# Varying a helical minibinder against a PDZ domain

The surface this binder covers centres on one helix of a PDZ domain-containing protein from jawed vertebrates (Gnathostomata). The helix exposes hydrophobic side chains among charged ones, with a strand and several loops alongside. The 83-residue minibinder meets it with its second, third and fourth helices and its tail.

Target sequence: METVEQLVSFHHIQVQLSGGAPWGFTLKGGLEHGEPLIITKIEDGGKAALCKELKVGDELININGSALYGSRQEALILIKGSYRILKVTVRRYIHKT

Starting binder: ESPEERARRLLRRARRILRRFERAGGVDEDLARRFIRVLYDLIRLHARNPTPEIDALRRRGFRAFARLDRLNPAFVEVLAENN

Computed backbone of the complex, before any changes:
């Protein structure tokens, strides 16, 4: 039995934000809802917007070197506990259809 | 101190802060911030030491966070919306 893991193309993008909260993005979803954690808003003029590397629709999968297990609560703990530097890895679907 | 001993100590501290938060009426922002920092340290400890025991302690930390959420849902919602 073989697992088909190649149905969707995506990339991992690591972004570092500096300067402390607020970081300028909003999350939706999580294991609590059986859904992935997705960036749903990037605030104009905020740190996430100014870095020009994050986009609405990105799935958040790692914060400060800690792999997320899908919990929005875990993500909030890690984000709010990050004082000067926030390193995130997002999964972005890069696909032509 | 072993990573396991440290993880147990962090969880005990988090639960103590949560009890203080509850007794203060669930509105003490300083206690909530301290609680979050302790859980942050526990999650980071697991990232460096991903053993089954530390993973279990980390998951207990998430249940403690859920308790804070129940005590003051508006406070947790504000945290989520101002990332």
């Amino acid at each position: 039995m073989e697992t088909v893991e190649q149905l969707v193309s995506f990339h991992h993008i690591q972004v570092q934000l500096s300067g402390g909260a607020p970081w300028g993005f909003t999350l939706k979803g999580g294991l609590e809802h059986g859904e992935p954690l997705i960036i749903t808003k990037i605030e104009d003029g905020g740190k996430a917007a100014l870095c020009k590397e994050l986009k609405v629709g990105d799935e958040l999968i790692n914060i400060n070197g800690s792999a997320l297990y899908g919990s929005r609560q875990e993500a909030l703990i890690l984000i709010k506990g990050s004082y000067r530097i926030l390193k995130v890895t997002v999964r972005r679907y890069i696909h032509k259809t | 101190e072993s990573p396991e001993e440290r993880a147990r100590r962090l969880l005990r501290r988090a639960r103590r802060i949560l009890r203080r938060f509850e007794r203060a009426g669930g509105v003490d922002e300083d206690l909530a911030r301290r609680f979050i920092r302790v859980l942050y340290d526990l999650i980071r400890l697991h990232a460096r030491n991903p053993t089954p025991e530390i993973d279990a302690l980390r998951r207990r930390g998430f249940r403690a966070f859920a308790r804070l959420d129940r005590l003051n849902p508006a406070f947790v919602e504000v945290l989520a919306e101002n990332n």

Every structure and outcome here is computed, and none has been confirmed by experiment. Each step makes replacements in the binder and is compared with the running best, initially the starting design.

## Step 1: aspartate 69 to glutamate

Asp69, on the binder's third helix, only grazes target Gln73. Lengthening it to glutamate is predicted to stabilize the complex, and the variant becomes the running best. Glu69 forms a salt bridge with target Arg72, probably because the extra methylene brings its charge within reach. The gain comes although binder Leu79 and Asn82 lose backbone hydrogen bonds to target Lys80.

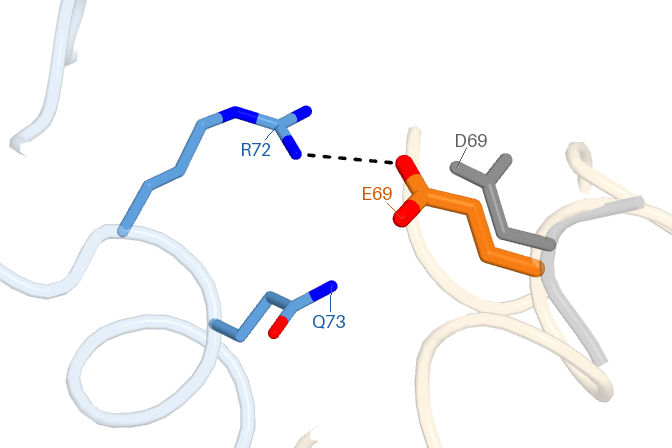
Aspartate 69 to glutamate near Arg72 and Gln73, with the old side chain gray, the new one orange and target residues blue. Dashes in these pictures mark polar contacts in a single prediction; the description keeps to bonds found in a majority of the models.

## Step 2: tyrosine 40 to isoleucine

Tyr40, on the second helix, hydrogen-bonds to target Asn64 and rests against target Leu78 and Gly81. Isoleucine is predicted to diminish binding greatly, and the binder can no longer be placed reliably. A short, branched side chain probably cannot supply either the ring's broad surface or its hydroxyl bond.

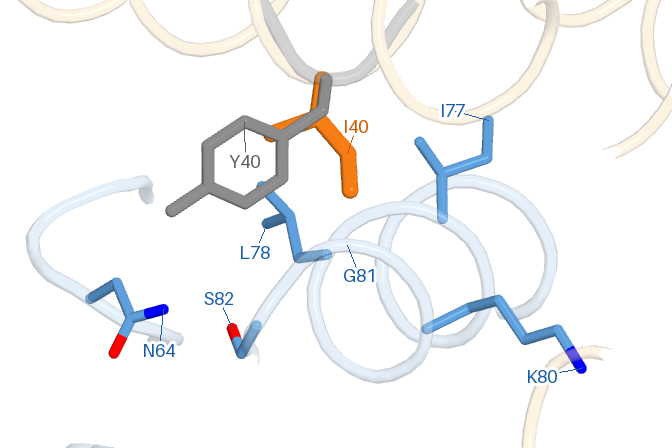
Tyrosine 40 to isoleucine, laid onto the earlier pose near target Asn64, Leu78 and Gly81.

## Step 3: arginine 44 to asparagine, phenylalanine 62 to serine

Arg44, on the second helix, hydrogen-bonds to the backbone of target Asn64. Phe62, on the third, lies against target Glu74 and Ile77. The variant is a poorer predicted binder. Ser62 hydrogen-bonds to target Glu74 but leaves Ile77, the pose shifts, and binder Tyr40 loses its bond to target Asn64. New polar contacts apparently fail to repay the losses, though either replacement could be responsible.

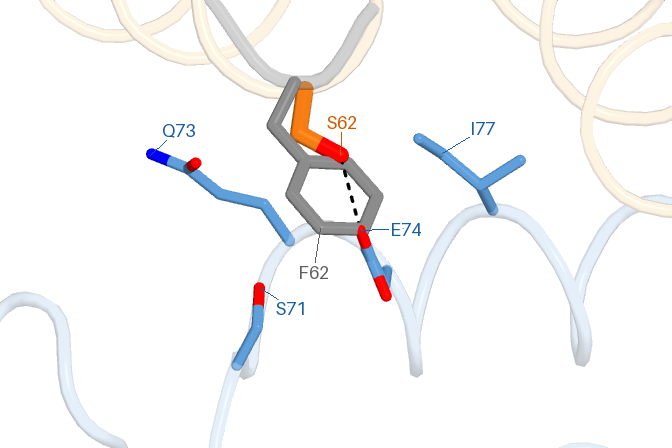
Phenylalanine 62 to serine near target Glu74 and Ile77.

## Step 4: phenylalanine 75 to methionine, asparagine 82 to aspartate

Phe75, on the fourth helix, makes a backbone hydrogen bond to target Lys80, while Asn82 in the tail brushes target Gly24, Phe25 and Thr26. The pair is predicted to destabilize the complex. Met75 holds no lasting contact, and the backbones of binder Asp82 and Leu79 bond to target Lys80 instead. Binder Glu69 loses its salt bridge, which may contribute to the decline.

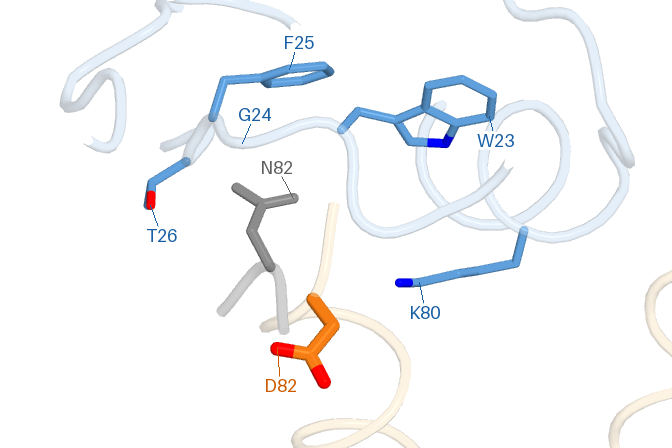
Asparagine 82 to aspartate near target Gly24, Phe25, Thr26 and Lys80.

## Step 5: phenylalanine 65 to tyrosine

Phe65, on the third helix, sits against target Gln73, Leu76 and Ile77. Adding a hydroxyl is predicted to diminish binding. Tyr65 keeps the other contacts but loses target Leu76, suggesting that a polar tip fits this largely hydrophobic patch poorly.

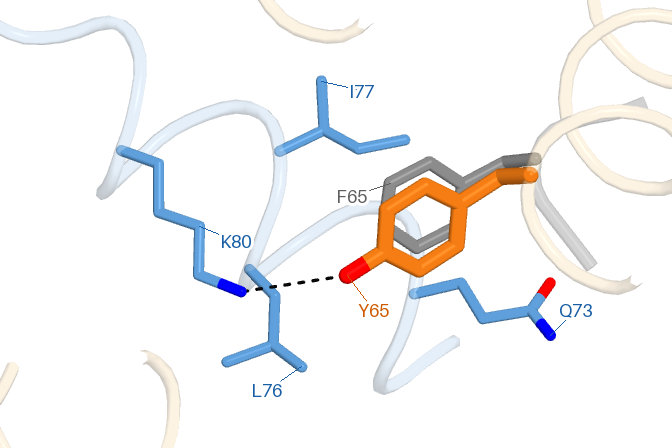
Phenylalanine 65 to tyrosine near target Gln73, Leu76 and Ile77.

## Step 6: alanine 80 to asparagine, asparagine 82 to leucine

Ala80, on the fourth helix, skims target Thr26 and Leu27, and binder Asn82 lightly meets the neighbouring stretch. The result is a far poorer predicted binder, with no dependable pose. Such faint original contacts do not explain so large a loss.

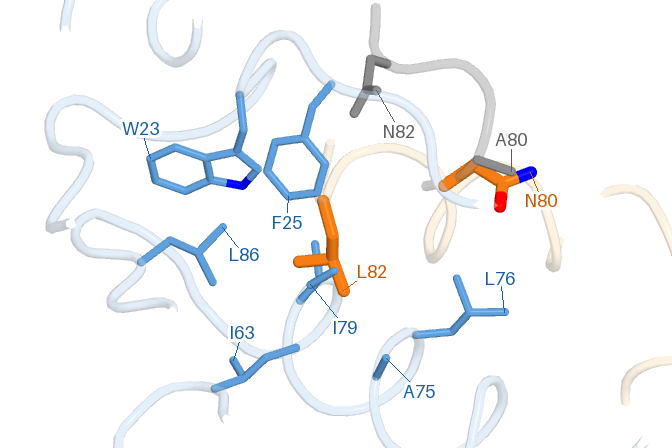
Alanine 80 to asparagine and asparagine 82 to leucine, overlaid on the earlier pose near target Phe25, Leu76 and Ile79.

## Step 7: glutamate 81 to arginine

Glu81, in the binder's tail, makes only glancing contact with target Thr26. Reversing its charge leaves predicted binding essentially unchanged, and the running best stands. Arg81 is just as loosely engaged, so charge here probably matters little.

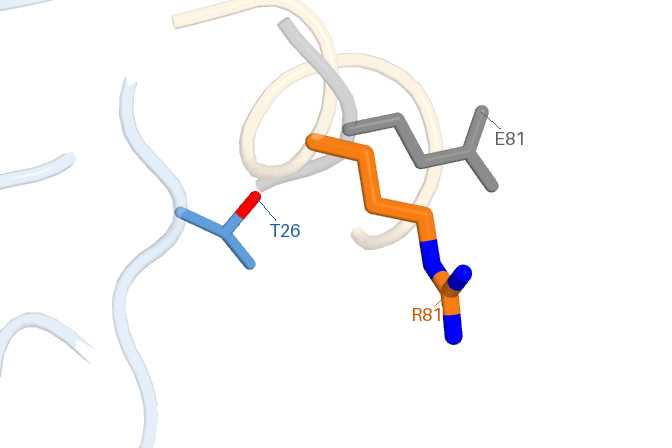
Glutamate 81 to arginine near target Thr26.

## Step 8: arginine 58 to histidine, glutamate 69 to aspartate

Both third-helix residues form salt bridges, Arg58 with target Glu74 and Glu69 with target Arg72. Together the replacements are predicted to destabilize the complex severely, leaving its arrangement uncertain. Shorter side chains plausibly compromise both bridges, and aspartate has already proved the less favorable acid at position 69.

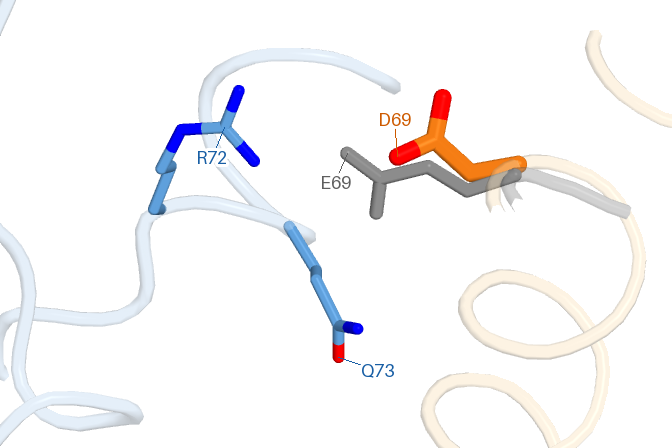
Glutamate 69 to aspartate, laid onto the earlier pose near target Arg72 and Gln73.

## Step 9: glutamate 69 to glutamine

Binder Glu69 pairs with target Arg72, and glutamine keeps its length while removing its charge. This is predicted to diminish binding sharply, and no reliable pose emerges. Read with the first step, the result suggests that the position needs negative charge as well as reach.

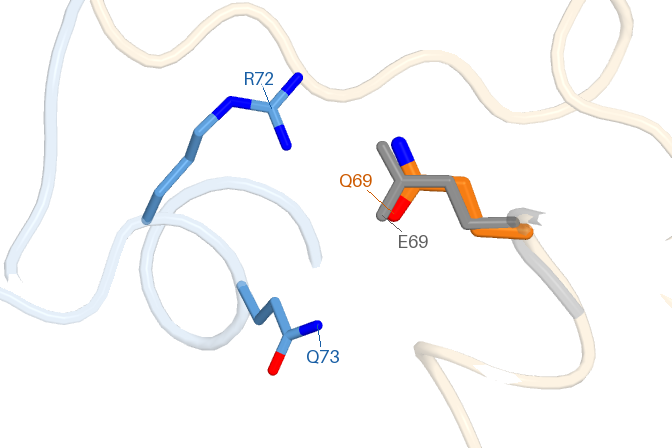
Glutamate 69 to glutamine, overlaid on the earlier pose near target Arg72 and Gln73.

## Step 10: arginine 44 to serine

Binder Arg44 reaches the backbone of target Asn64. Serine makes a poorer predicted binder. It has no persistent target contact, and gains elsewhere, including a salt bridge from binder Glu77 to target Arg72, do not compensate. Serine is probably too short to span the gap.

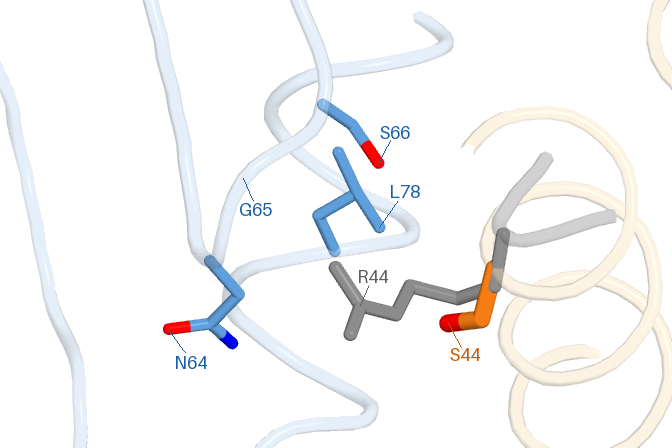
Arginine 44 to serine near target Asn64, Ser66 and Leu78.

## Step 11: arginine 58 to histidine

Binder Arg58, the partner of target Glu74, now changes alone. Histidine is predicted to destabilize the complex greatly, with no trustworthy placement even though binder Glu69 remains. Being shorter and mostly neutral, histidine is unlikely to sustain the salt bridge.

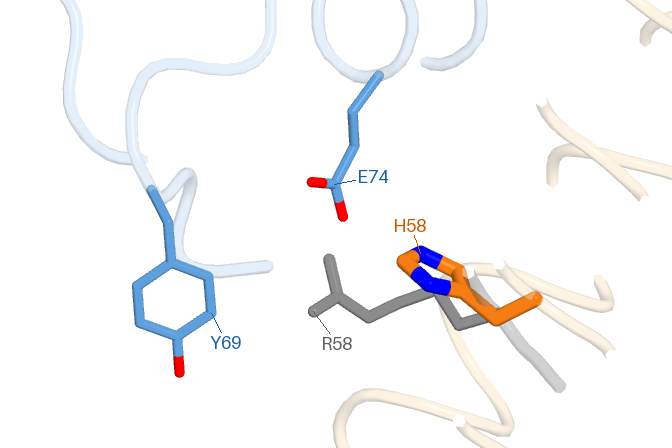
Arginine 58 to histidine near target Tyr69 and Glu74.

## Step 12: arginine 58 to tyrosine

The same arginine, paired with target Glu74, gives way to a large aromatic residue. The variant is a much poorer predicted binder and has no settled pose. Bulk and a hydrogen-bond donor seem to be no substitute for positive charge.

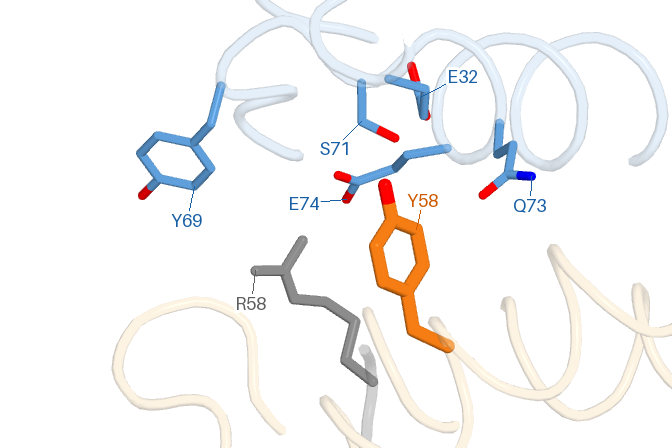
Arginine 58 to tyrosine, laid onto the earlier pose near target Tyr69, Ser71 and Glu74.

## Step 13: arginine 44 to proline, phenylalanine 62 to aspartate

Binder Arg44 bonds to target Asn64, and binder Phe62 covers target Glu74 and Ile77. The pair is predicted to diminish binding drastically, leaving the pose unresolved. Either could be at fault: proline disrupts helices, and aspartate would put a negative charge beside the target's glutamate.

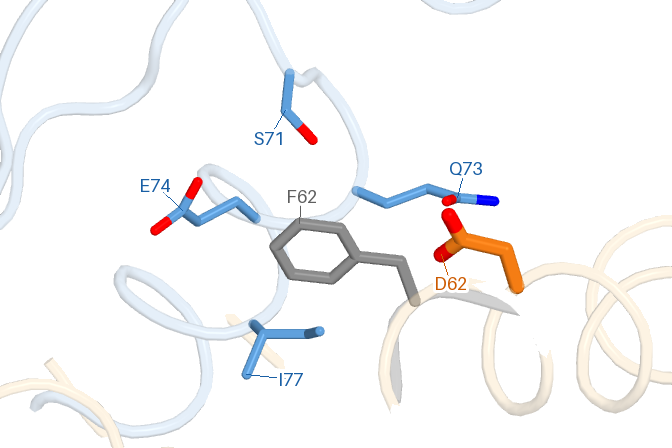
Phenylalanine 62 to aspartate, overlaid on the earlier pose near target Glu74 and Ile77.

## Step 14: arginine 44 to alanine, asparagine 82 to glutamine

Binder Arg44 holds the target loop at Asn64, while binder Asn82 hardly engages the target. These replacements are predicted to destabilize the complex strongly, and no clear pose results. Alanine presumably lacks reach, as serine does, but the share due to glutamine cannot be separated.

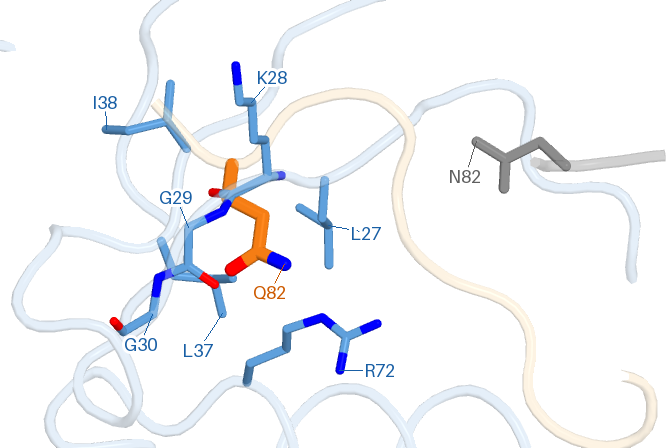
Asparagine 82 to glutamine, laid onto the earlier pose near target Leu27, Lys28 and Arg72.

## Step 15: leucine 79 to arginine, glutamate 81 to alanine

Leu79, on the fourth helix, leans on target Lys80, and binder Glu81 grazes target Thr26. The variant is a far poorer predicted binder whose position is uncertain. Since position 81 has tolerated a charge reversal, repulsion between binder Arg79 and target Lys80 is a plausible cause, though untested alone.

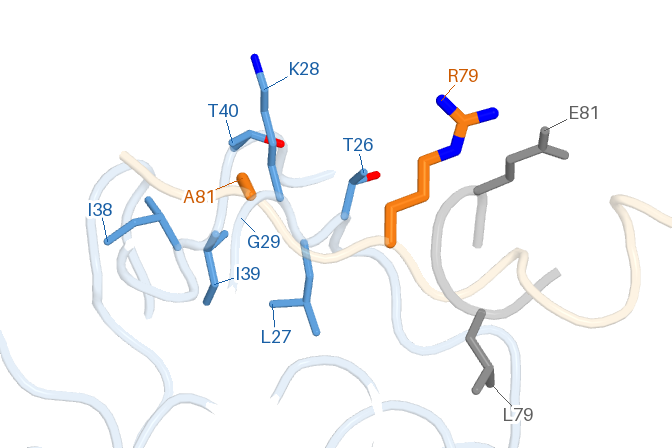
Leucine 79 to arginine and glutamate 81 to alanine, overlaid on the earlier pose near target Thr26, Leu27 and Lys28.

## Step 16: arginine 37 to lysine, phenylalanine 62 to leucine

Arg37, on the second helix, hydrogen-bonds to the backbone of target Gly81, and binder Phe62 contacts target Glu74 and Ile77. The pair is predicted to boost binding greatly, and both enter the running best. Lys37 has no stable target contact, while Leu62 nestles against target Gln73 and Glu74. A smaller hydrophobic residue may let the helices fit more comfortably, but the contacts do not explain the size of the gain, and neither replacement is isolated.

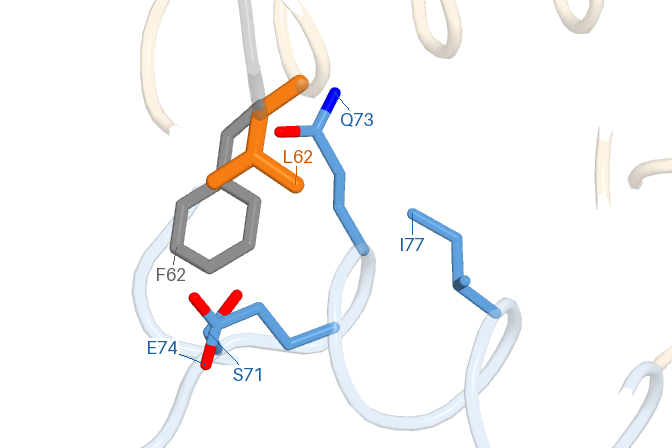
Phenylalanine 62 to leucine near target Gln73, Glu74 and Ile77.

## Step 17: lysine 37 to glutamine, alanine 80 to isoleucine

Binder Lys37 has no regular partner, and binder Ala80 just reaches target Thr26. The replacements are predicted to diminish binding. Gln37 brushes target Gly81, and Ile80 lies against target Arg72 and Leu76. Added contact need not help: isoleucine may crowd a charged group without pairing with it, or the lost lysine may matter.

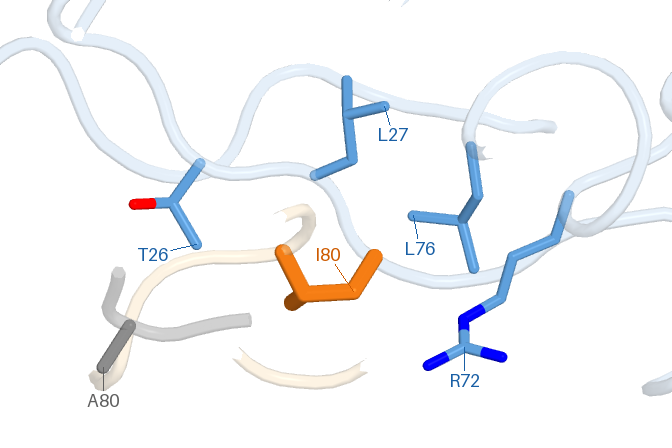
Alanine 80 to isoleucine near target Arg72 and Leu76, with the old binder laid onto the new pose.

## Step 18: arginine 44 to methionine, alanine 80 to glutamate

Binder Arg44 now hydrogen-bonds to target Ser66 as well as the Asn64 backbone, while binder Ala80 skims target Thr26. The pair is predicted to stabilize the complex, and both join the running best. Met44 rests on target Asn64 and Leu78, and Glu80 forms a salt bridge with target Arg72. Methionine probably retains useful reach while glutamate adds a complementary charge, although their separate effects are unknown.

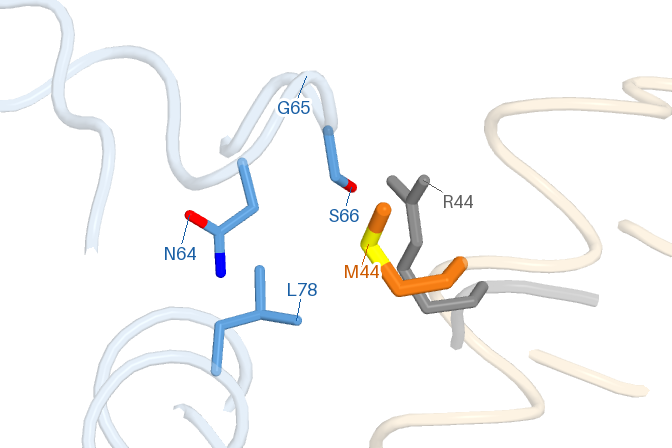
Arginine 44 to methionine near target Asn64, Ser66 and Leu78.

## Step 19: isoleucine 36 to valine, isoleucine 43 to arginine

On the second helix, Ile36 touches target Lys80, and Ile43 sits among target Glu74, Ile77 and Leu78. The variant is a much poorer predicted binder. Val36 contacts target Ile77 and Lys80. Arg43 gains a salt bridge to target Glu74 and a hydrogen bond to the target's Ala67 backbone but leaves Ile77, and binder Met44 loses target Leu78. Burying a charge in this hydrophobic cluster may cost more than the new bonds return, though valine could also contribute.

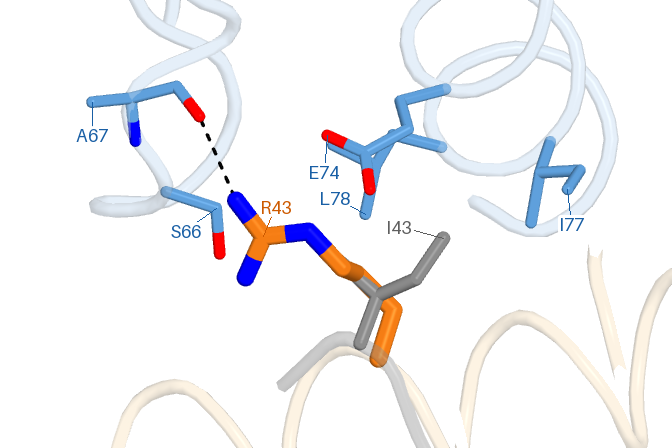
Isoleucine 43 to arginine near target Ala67, Glu74, Ile77 and Leu78.

## The resulting design

The best design overall comes from step 18 and is a far better predicted binder than the start, with a confidently modelled interface. It carries arginine 37 to lysine, arginine 44 to methionine, phenylalanine 62 to leucine, aspartate 69 to glutamate and alanine 80 to glutamate.

Final binder: ESPEERARRLLRRARRILRRFERAGGVDEDLARRFIKVLYDLIMLHARNPTPEIDALRRRGLRAFARLERLNPAFVEVLEENN

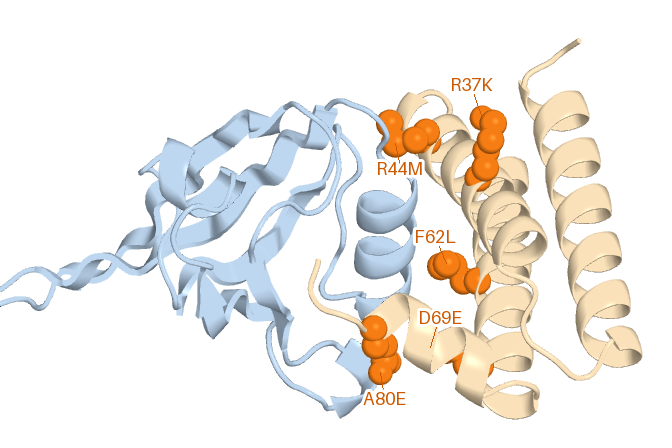
The final complex, with the target pale blue, the binder pale orange and side chains that differ from the start as orange spheres.

## What this target wants from a binder

The predictions favor a hydrophobic centre over target Ile77 and Leu78, supplied by binder Leu39, Tyr40, Ile43 and Phe65, with Tyr40 also bonding to target Asn64. They favor a long side chain at binder position 44 and a nonpolar one at 62. Methionine and leucine fill these places in the best design, although Met44 arrives together with Glu80, and Leu62 with Lys37.

Around that centre, the predictions favor complementary charges with enough reach. Binder Arg58 pairs with target Glu74, and glutamates face target Arg72 and Gln73. In the final model, binder Glu80 holds the salt bridge to the former while Glu69 hydrogen-bonds to the latter.

They disfavor removing the charge at binder position 58 or 69, trading Tyr40 for isoleucine, adding a hydroxyl to Phe65 and placing a short residue at 44. Paired replacements also argue, less directly, against arginine at 43 or 79 and small polar residues at 62, even where new polar bonds form.